How does a binder grip a surface where greasy side chains sit beside charged ones and exposed backbone? Covering the greasy parts releases water, but any polar group buried along the way needs a new partner. That is the problem this site poses for a nanobody. The target is a PTS EIIB type-2 domain-containing protein from Bacillota.

Target sequence: MKKKILVACGAGVCTSTVALQKLQAKMAEEGLADQVAYGQCSVADLPMNAENYDVVVTTSRVEGDYGTPVVFGLPFITSIGMDDCVDEILDILEL

Starting nanobody: QVQLQESGGGLVQPGGSLRLSCAASGDISNLYVVGWYRQSPGKQRELVATIESDGLIYHVYSVKGRFTISRENAKNAWYLQMNSLKPEDTGVYYCHALSYALRQSWGQGTQVTVSS

Every structure and every change in binding here is computed, not measured. Numbering runs sequentially along each chain, without an antibody scheme. Each step edits the running best, which at first is the starting nanobody.

What happens with Y100L, in the binder's CDR3?

Result: The edit is predicted to be tolerated, and the running best stays. Tyrosine rests against target V13, whereas leucine only grazes it, so close packing from this position seems dispensable.

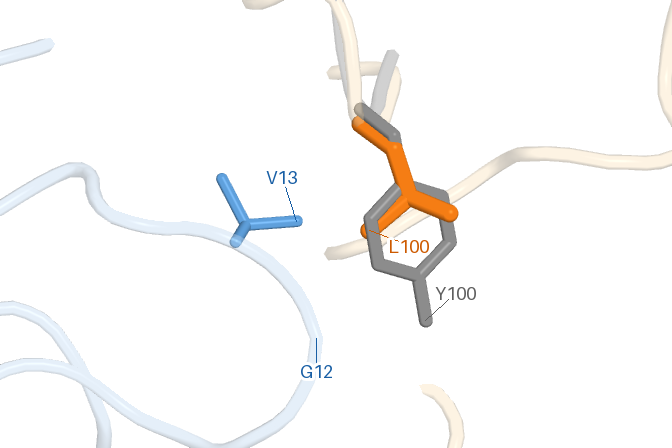
Y100L beside target G12 and V13, with the old side chain gray, the new one orange and target residues blue. Throughout, dashed lines are the polar contacts of just the one model drawn; the text goes by what most predictions agree on, which may be fewer bonds.

What does Y32G do in CDR1?

Result: Computed binding goes down sharply. Y32 lies against target V13 and hydrogen-bonds to the backbone of target T59, while the glycine variant has no reliable placement. Losing the ring probably removes packing and may loosen the loop.

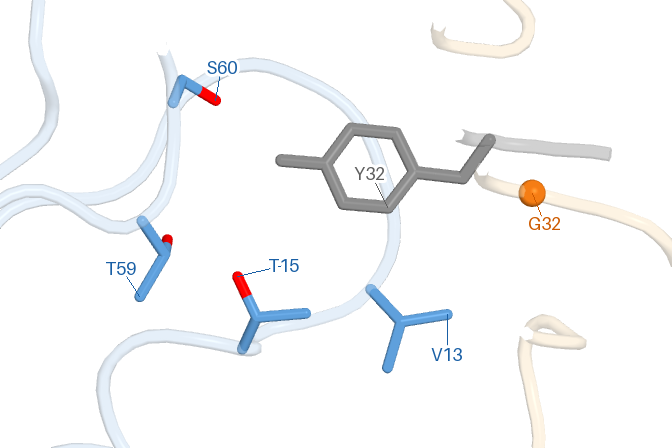
Y32G with target V13, T15, T59 and S60.

How does Y32T+L102Q, spanning CDR1 and CDR3, fare?

Result: It is predicted to bind far worse. The pose becomes uncertain, leaving the new contacts unknown. The ring at 32 is gone, and an amide replaces the leucine that covered target T15 and V18. Either loss could be responsible.

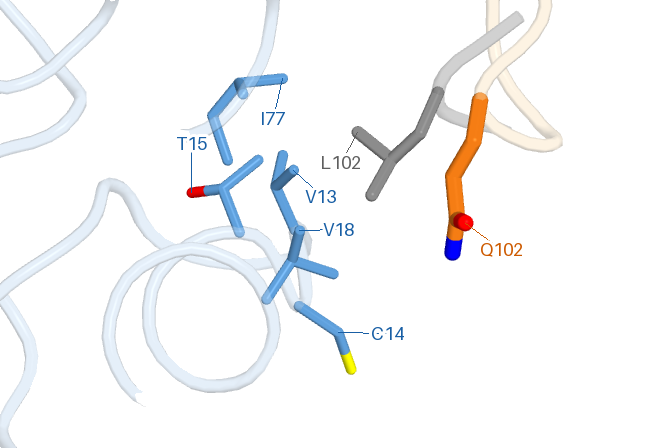
L102Q, overlaid on the earlier design's pose, near target T15, V18 and I77.

And Y58F+L102R, in CDR2 and CDR3?

Result: Predicted affinity falls, and no dependable arrangement emerges. Y58, which leans on target R61 and F72, loses its hydroxyl, while position 102 gains a charge near target V18. This step cannot separate their effects.

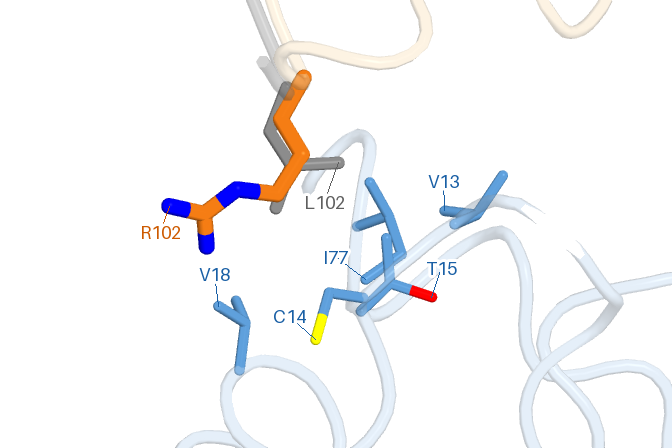
L102R near target V13, T15, V18 and I77.

What about L56E+L98F, in the same two loops?

Result: The modelled interaction gets much weaker. The leucines at 56 and 98 touched target R61 and I77, respectively. Glutamate could in principle pair with arginine, and phenylalanine stays hydrophobic, but the variant cannot be placed well enough to show what either does.

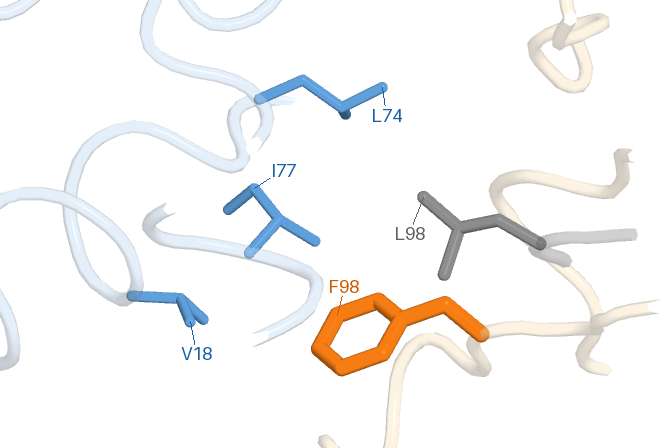
L98F with target V18, L74 and I77.

How does CDR2 take Y58W?

Result: Predicted affinity is essentially unchanged, and the running best keeps Y58. Tryptophan lies against target R61 and F72 just as tyrosine does, which suggests that either ring can cover this surface.

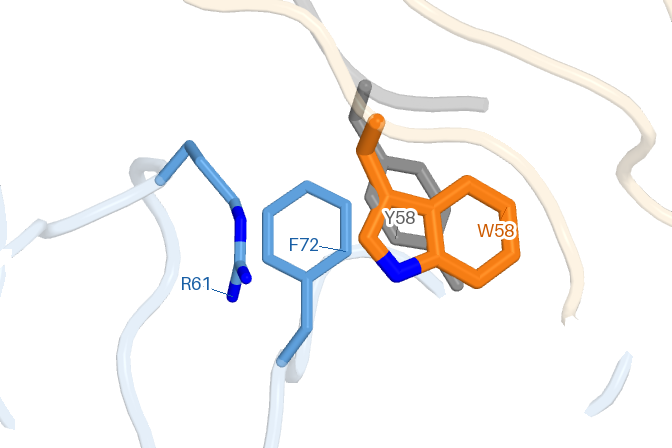
Y58W beside target R61 and F72.

What follows from V33Y, in CDR1?

Result: Computed binding goes up, and V33Y enters the running best. Valine had no consistent contact. Tyrosine reaches target F72 and L74 and hydrogen-bonds to the target backbone at T59 and R61. A ring tipped with a hydroxyl seems well suited to this mixed surface.

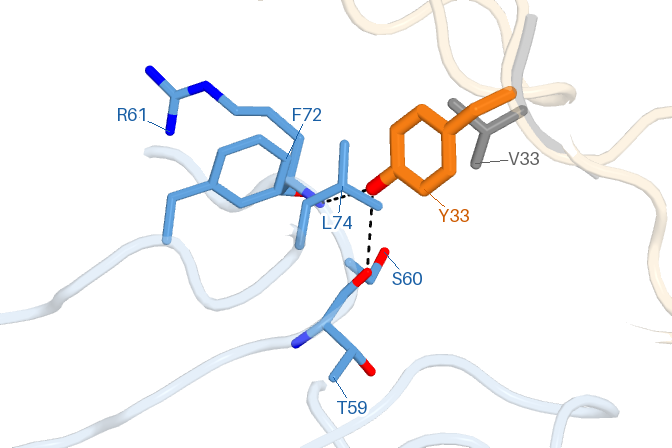
V33Y among target T59, R61, F72 and L74.

With Y33 in place, what does L102R do alone?

Result: It is predicted to be severely damaging. Leucine now only brushes target T15, V18 and I77, yet with arginine the binder has no settled pose. A long, charged side chain probably fits poorly beside this largely nonpolar patch.

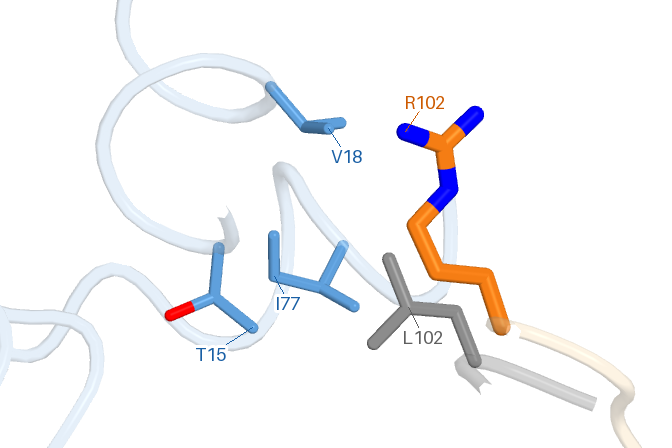
L102R beside target T15, V18 and I77.

Where does Y58I+Q104T, in CDR2 and CDR3, lead?

Result: Predicted affinity falls steeply, and the new contacts cannot be trusted. The pair removes the ring lying on target R61 and F72 and shortens the side chain that hydrogen-bonded to the backbone of target T78. Both losses may matter.

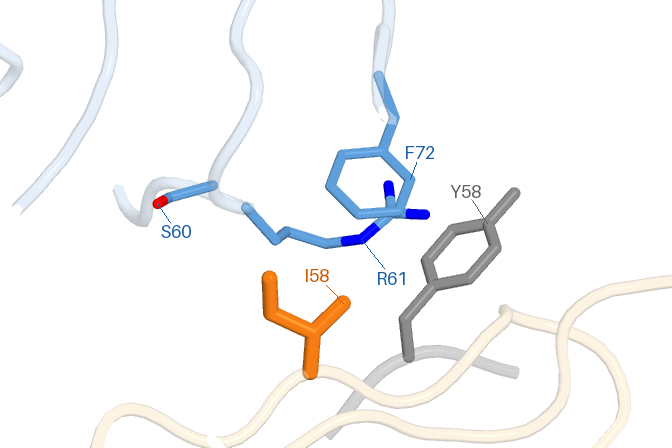
Y58I with target S60, R61 and F72.

How does CDR3 respond to H96D+L98P?

Result: The variant is predicted to bind much worse, with no clear docking position. H96 skimmed target T78, and L98 sat against target I77. Proline may distort the backbone, or aspartate may bury an unpaired charge.

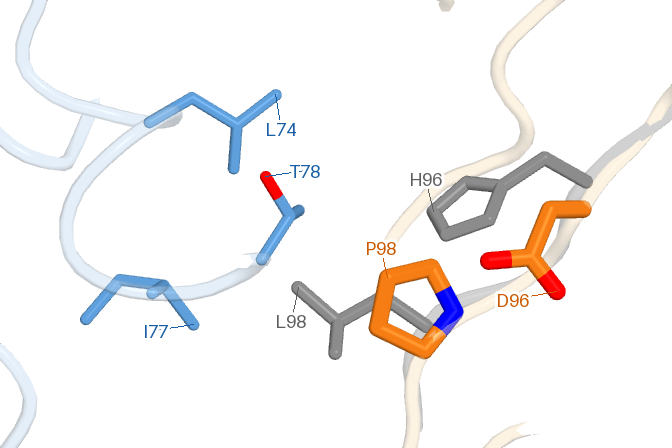
H96D+L98P, overlaid on the earlier design's pose, near target L74, I77 and T78.

What does I57P do in CDR2?

Result: The modelled interaction gets stronger, and P57 is carried forward. A glancing contact with target R61 becomes a hydrogen bond from the binder's backbone. Binder T50 gains contact with target L74, and binder L56 with target V62 and E63, although binder E52 loses its bond to the target R61 backbone. Proline may hold the main chain in a useful shape.

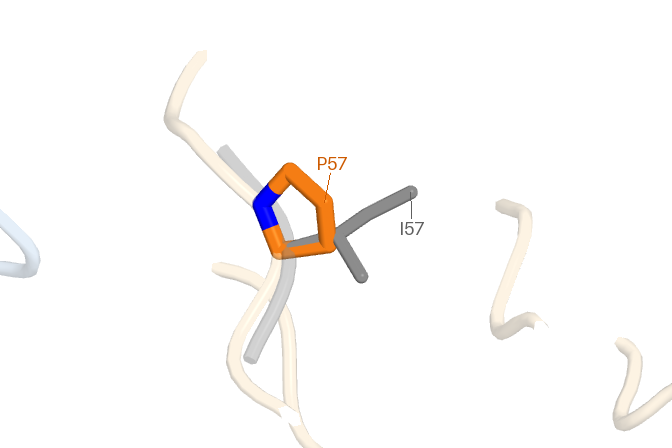
I57P, with no target residue near enough to be drawn.

What comes of Y33I+Y58H, in CDR1 and CDR2?

Result: Computed binding goes down a long way. H58 still meets target R61 and F72, but I33 loses the hydrogen bond to target T59, leaves target F72 and scarcely reaches target L74. Binder Y32 also loses its bond to target T59. This points toward position 33 without isolating it.

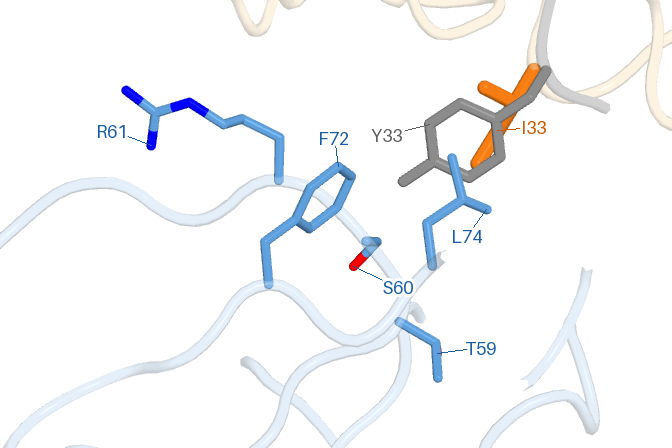
Y33I among target T59, R61, F72 and L74.

And Y33D on its own?

Result: Predicted affinity falls sharply. Aspartate forms a salt bridge with target R61 but gives up the packing on target F72 and L74 and the bond to target T59. The charge pair apparently cannot repay those losses.

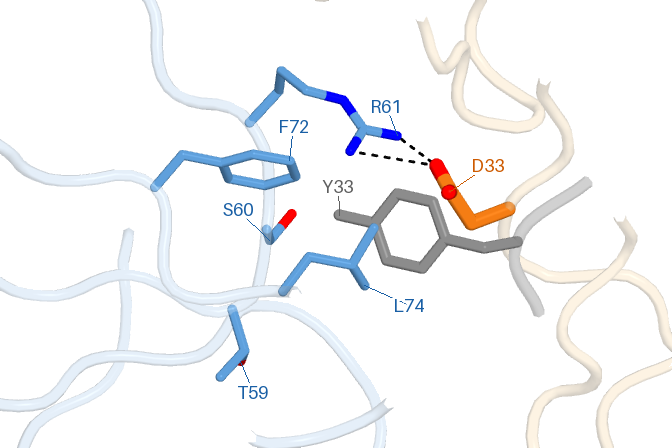
Y33D with target T59, R61, F72 and L74.

What is the effect of D54N, in CDR2?

Result: It is predicted to be advantageous and joins the running best. Aspartate had no lasting contact, and asparagine lightly touches target S60 and R61. Binder E52 regains its bond to the target R61 backbone, while contacts from binder T50 to target L74 and binder L56 to target V62 lapse. Removing a negative charge near E52 may help, but the contacts offer no firm explanation.

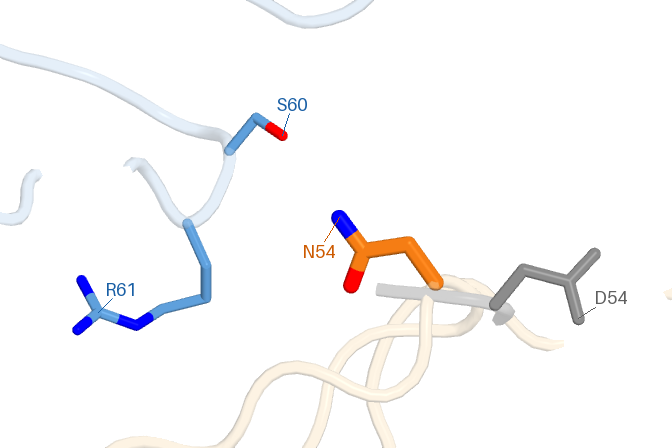
D54N beside target S60 and R61.

What if Y33V now restores the original residue?

Result: The design is predicted to bind worse. Valine keeps only a faint touch on target L74, losing the contact with target F72 and the bonds to the target backbone. This supports the idea that tyrosine's reach matters.

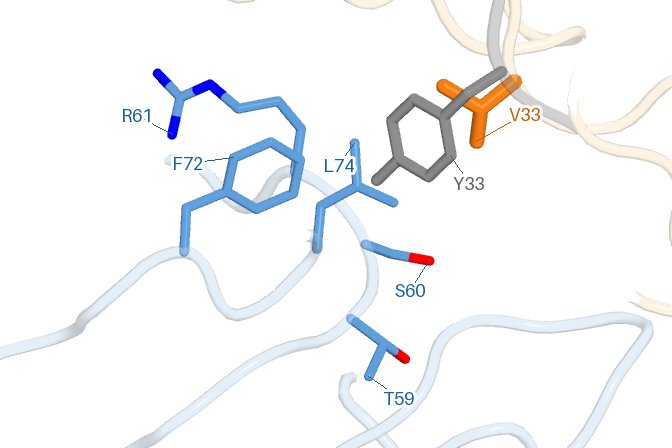
Y33V among target T59, R61, F72 and L74.

How does L102D, in CDR3, compare?

Result: The modelled interaction gets weaker. Leucine rested on target V18, whereas aspartate just skirts target T15, V18 and I77. Taken with the arginine step, this suggests that the patch disfavors charge of either sign.

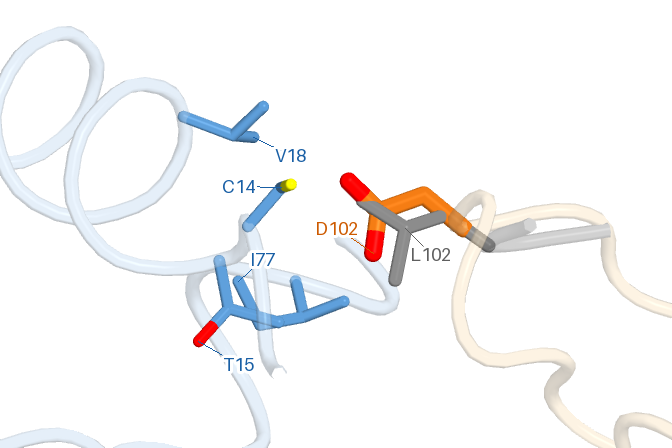
L102D near target T15, V18 and I77.

What does Y32F, removing a hydroxyl from CDR1, change?

Result: Computed binding stays about level, and the running best keeps Y32. Phenylalanine loses the hydrogen bond to target T59 and makes only light contact there and at target T15. Set against glycine, this suggests that the ring matters more than its hydroxyl.

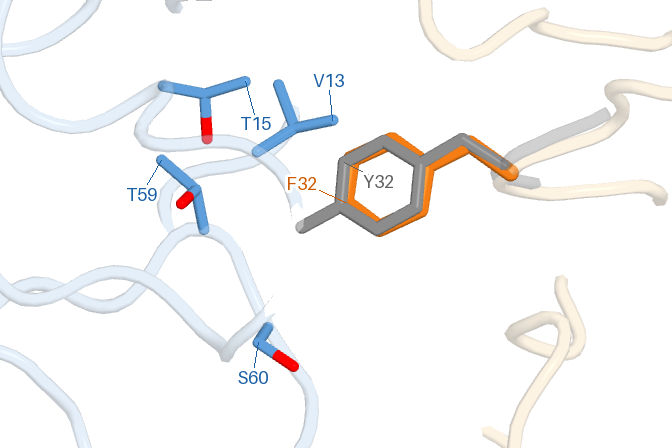
Y32F with target V13, T15, T59 and S60.

What happens with Y32W+Y100M, in CDR1 and CDR3?

Result: Predicted affinity rises, and both edits are kept. Tryptophan trades the backbone hydrogen bond for packing across target V13, T15 and T59, while methionine preserves the contact with target V13. The broader ring is a plausible cause, but neither edit is tested alone.

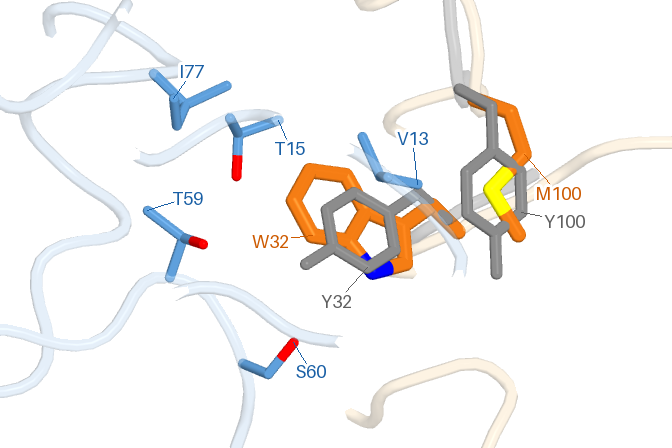
Y32W+Y100M near target V13, T15, T59 and I77.

How does Y58V, in CDR2, turn out?

Result: It is predicted to be damaging, so Y58 stays. Valine still contacts target R61 and F72, but binder Y33 and E52 lose their bonds to the target R61 backbone. The ring may help keep those partners aligned.

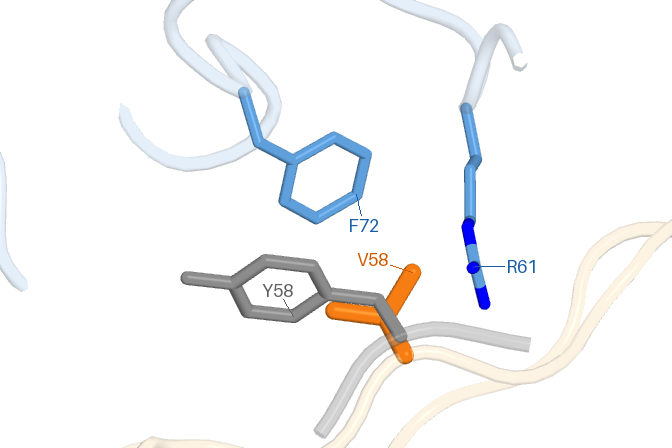
Y58V beside target R61 and F72.

The overall best carries Y32W+V33Y+D54N+I57P+Y100M. It has a confidently modelled interface and is predicted to bind far better than the start.

Final nanobody: QVQLQESGGGLVQPGGSLRLSCAASGDISNLWYVGWYRQSPGKQRELVATIESNGLPYHVYSVKGRFTISRENAKNAWYLQMNSLKPEDTGVYYCHALSMALRQSWGQGTQVTVSS

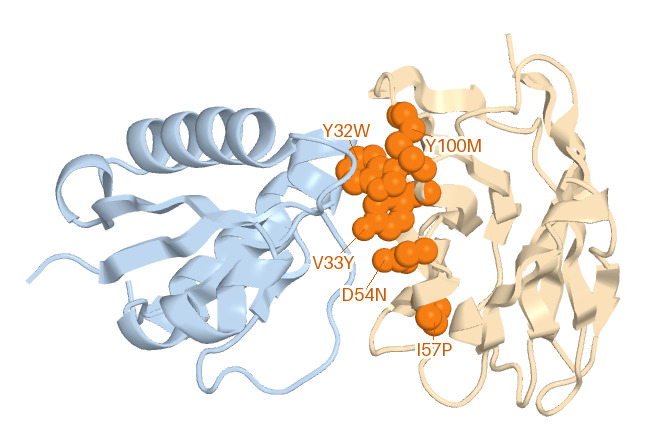
The whole final complex, with the target pale blue, the binder pale orange and side chains that differ from the start as orange spheres.

So what does this target want? The predictions favor aromatic side chains at three binder positions. Tyrosine at 33 covers target F72 and L74 while bonding to the target backbone. A large ring at 32 lies over target V13, T15 and T59, and tyrosine or tryptophan at 58 meets target R61 and F72. In CDR2, they also favor proline at 57 and neutral asparagine at 54.

Around this core, the best design retains hydrogen bonds from binder E52 to target S60 and R61, and from binder Q104 to target T78. Binder L98 covers target I77, and framework Y37 and W106 cover target I80, although none of these retained residues is tested singly. Binder position 100 appears to accept several largely hydrophobic side chains.

The predictions argue against small replacements for the rings at 32, 33 and 58, against trading the tyrosine at 33 for a salt bridge, and against either charge in place of leucine at 102.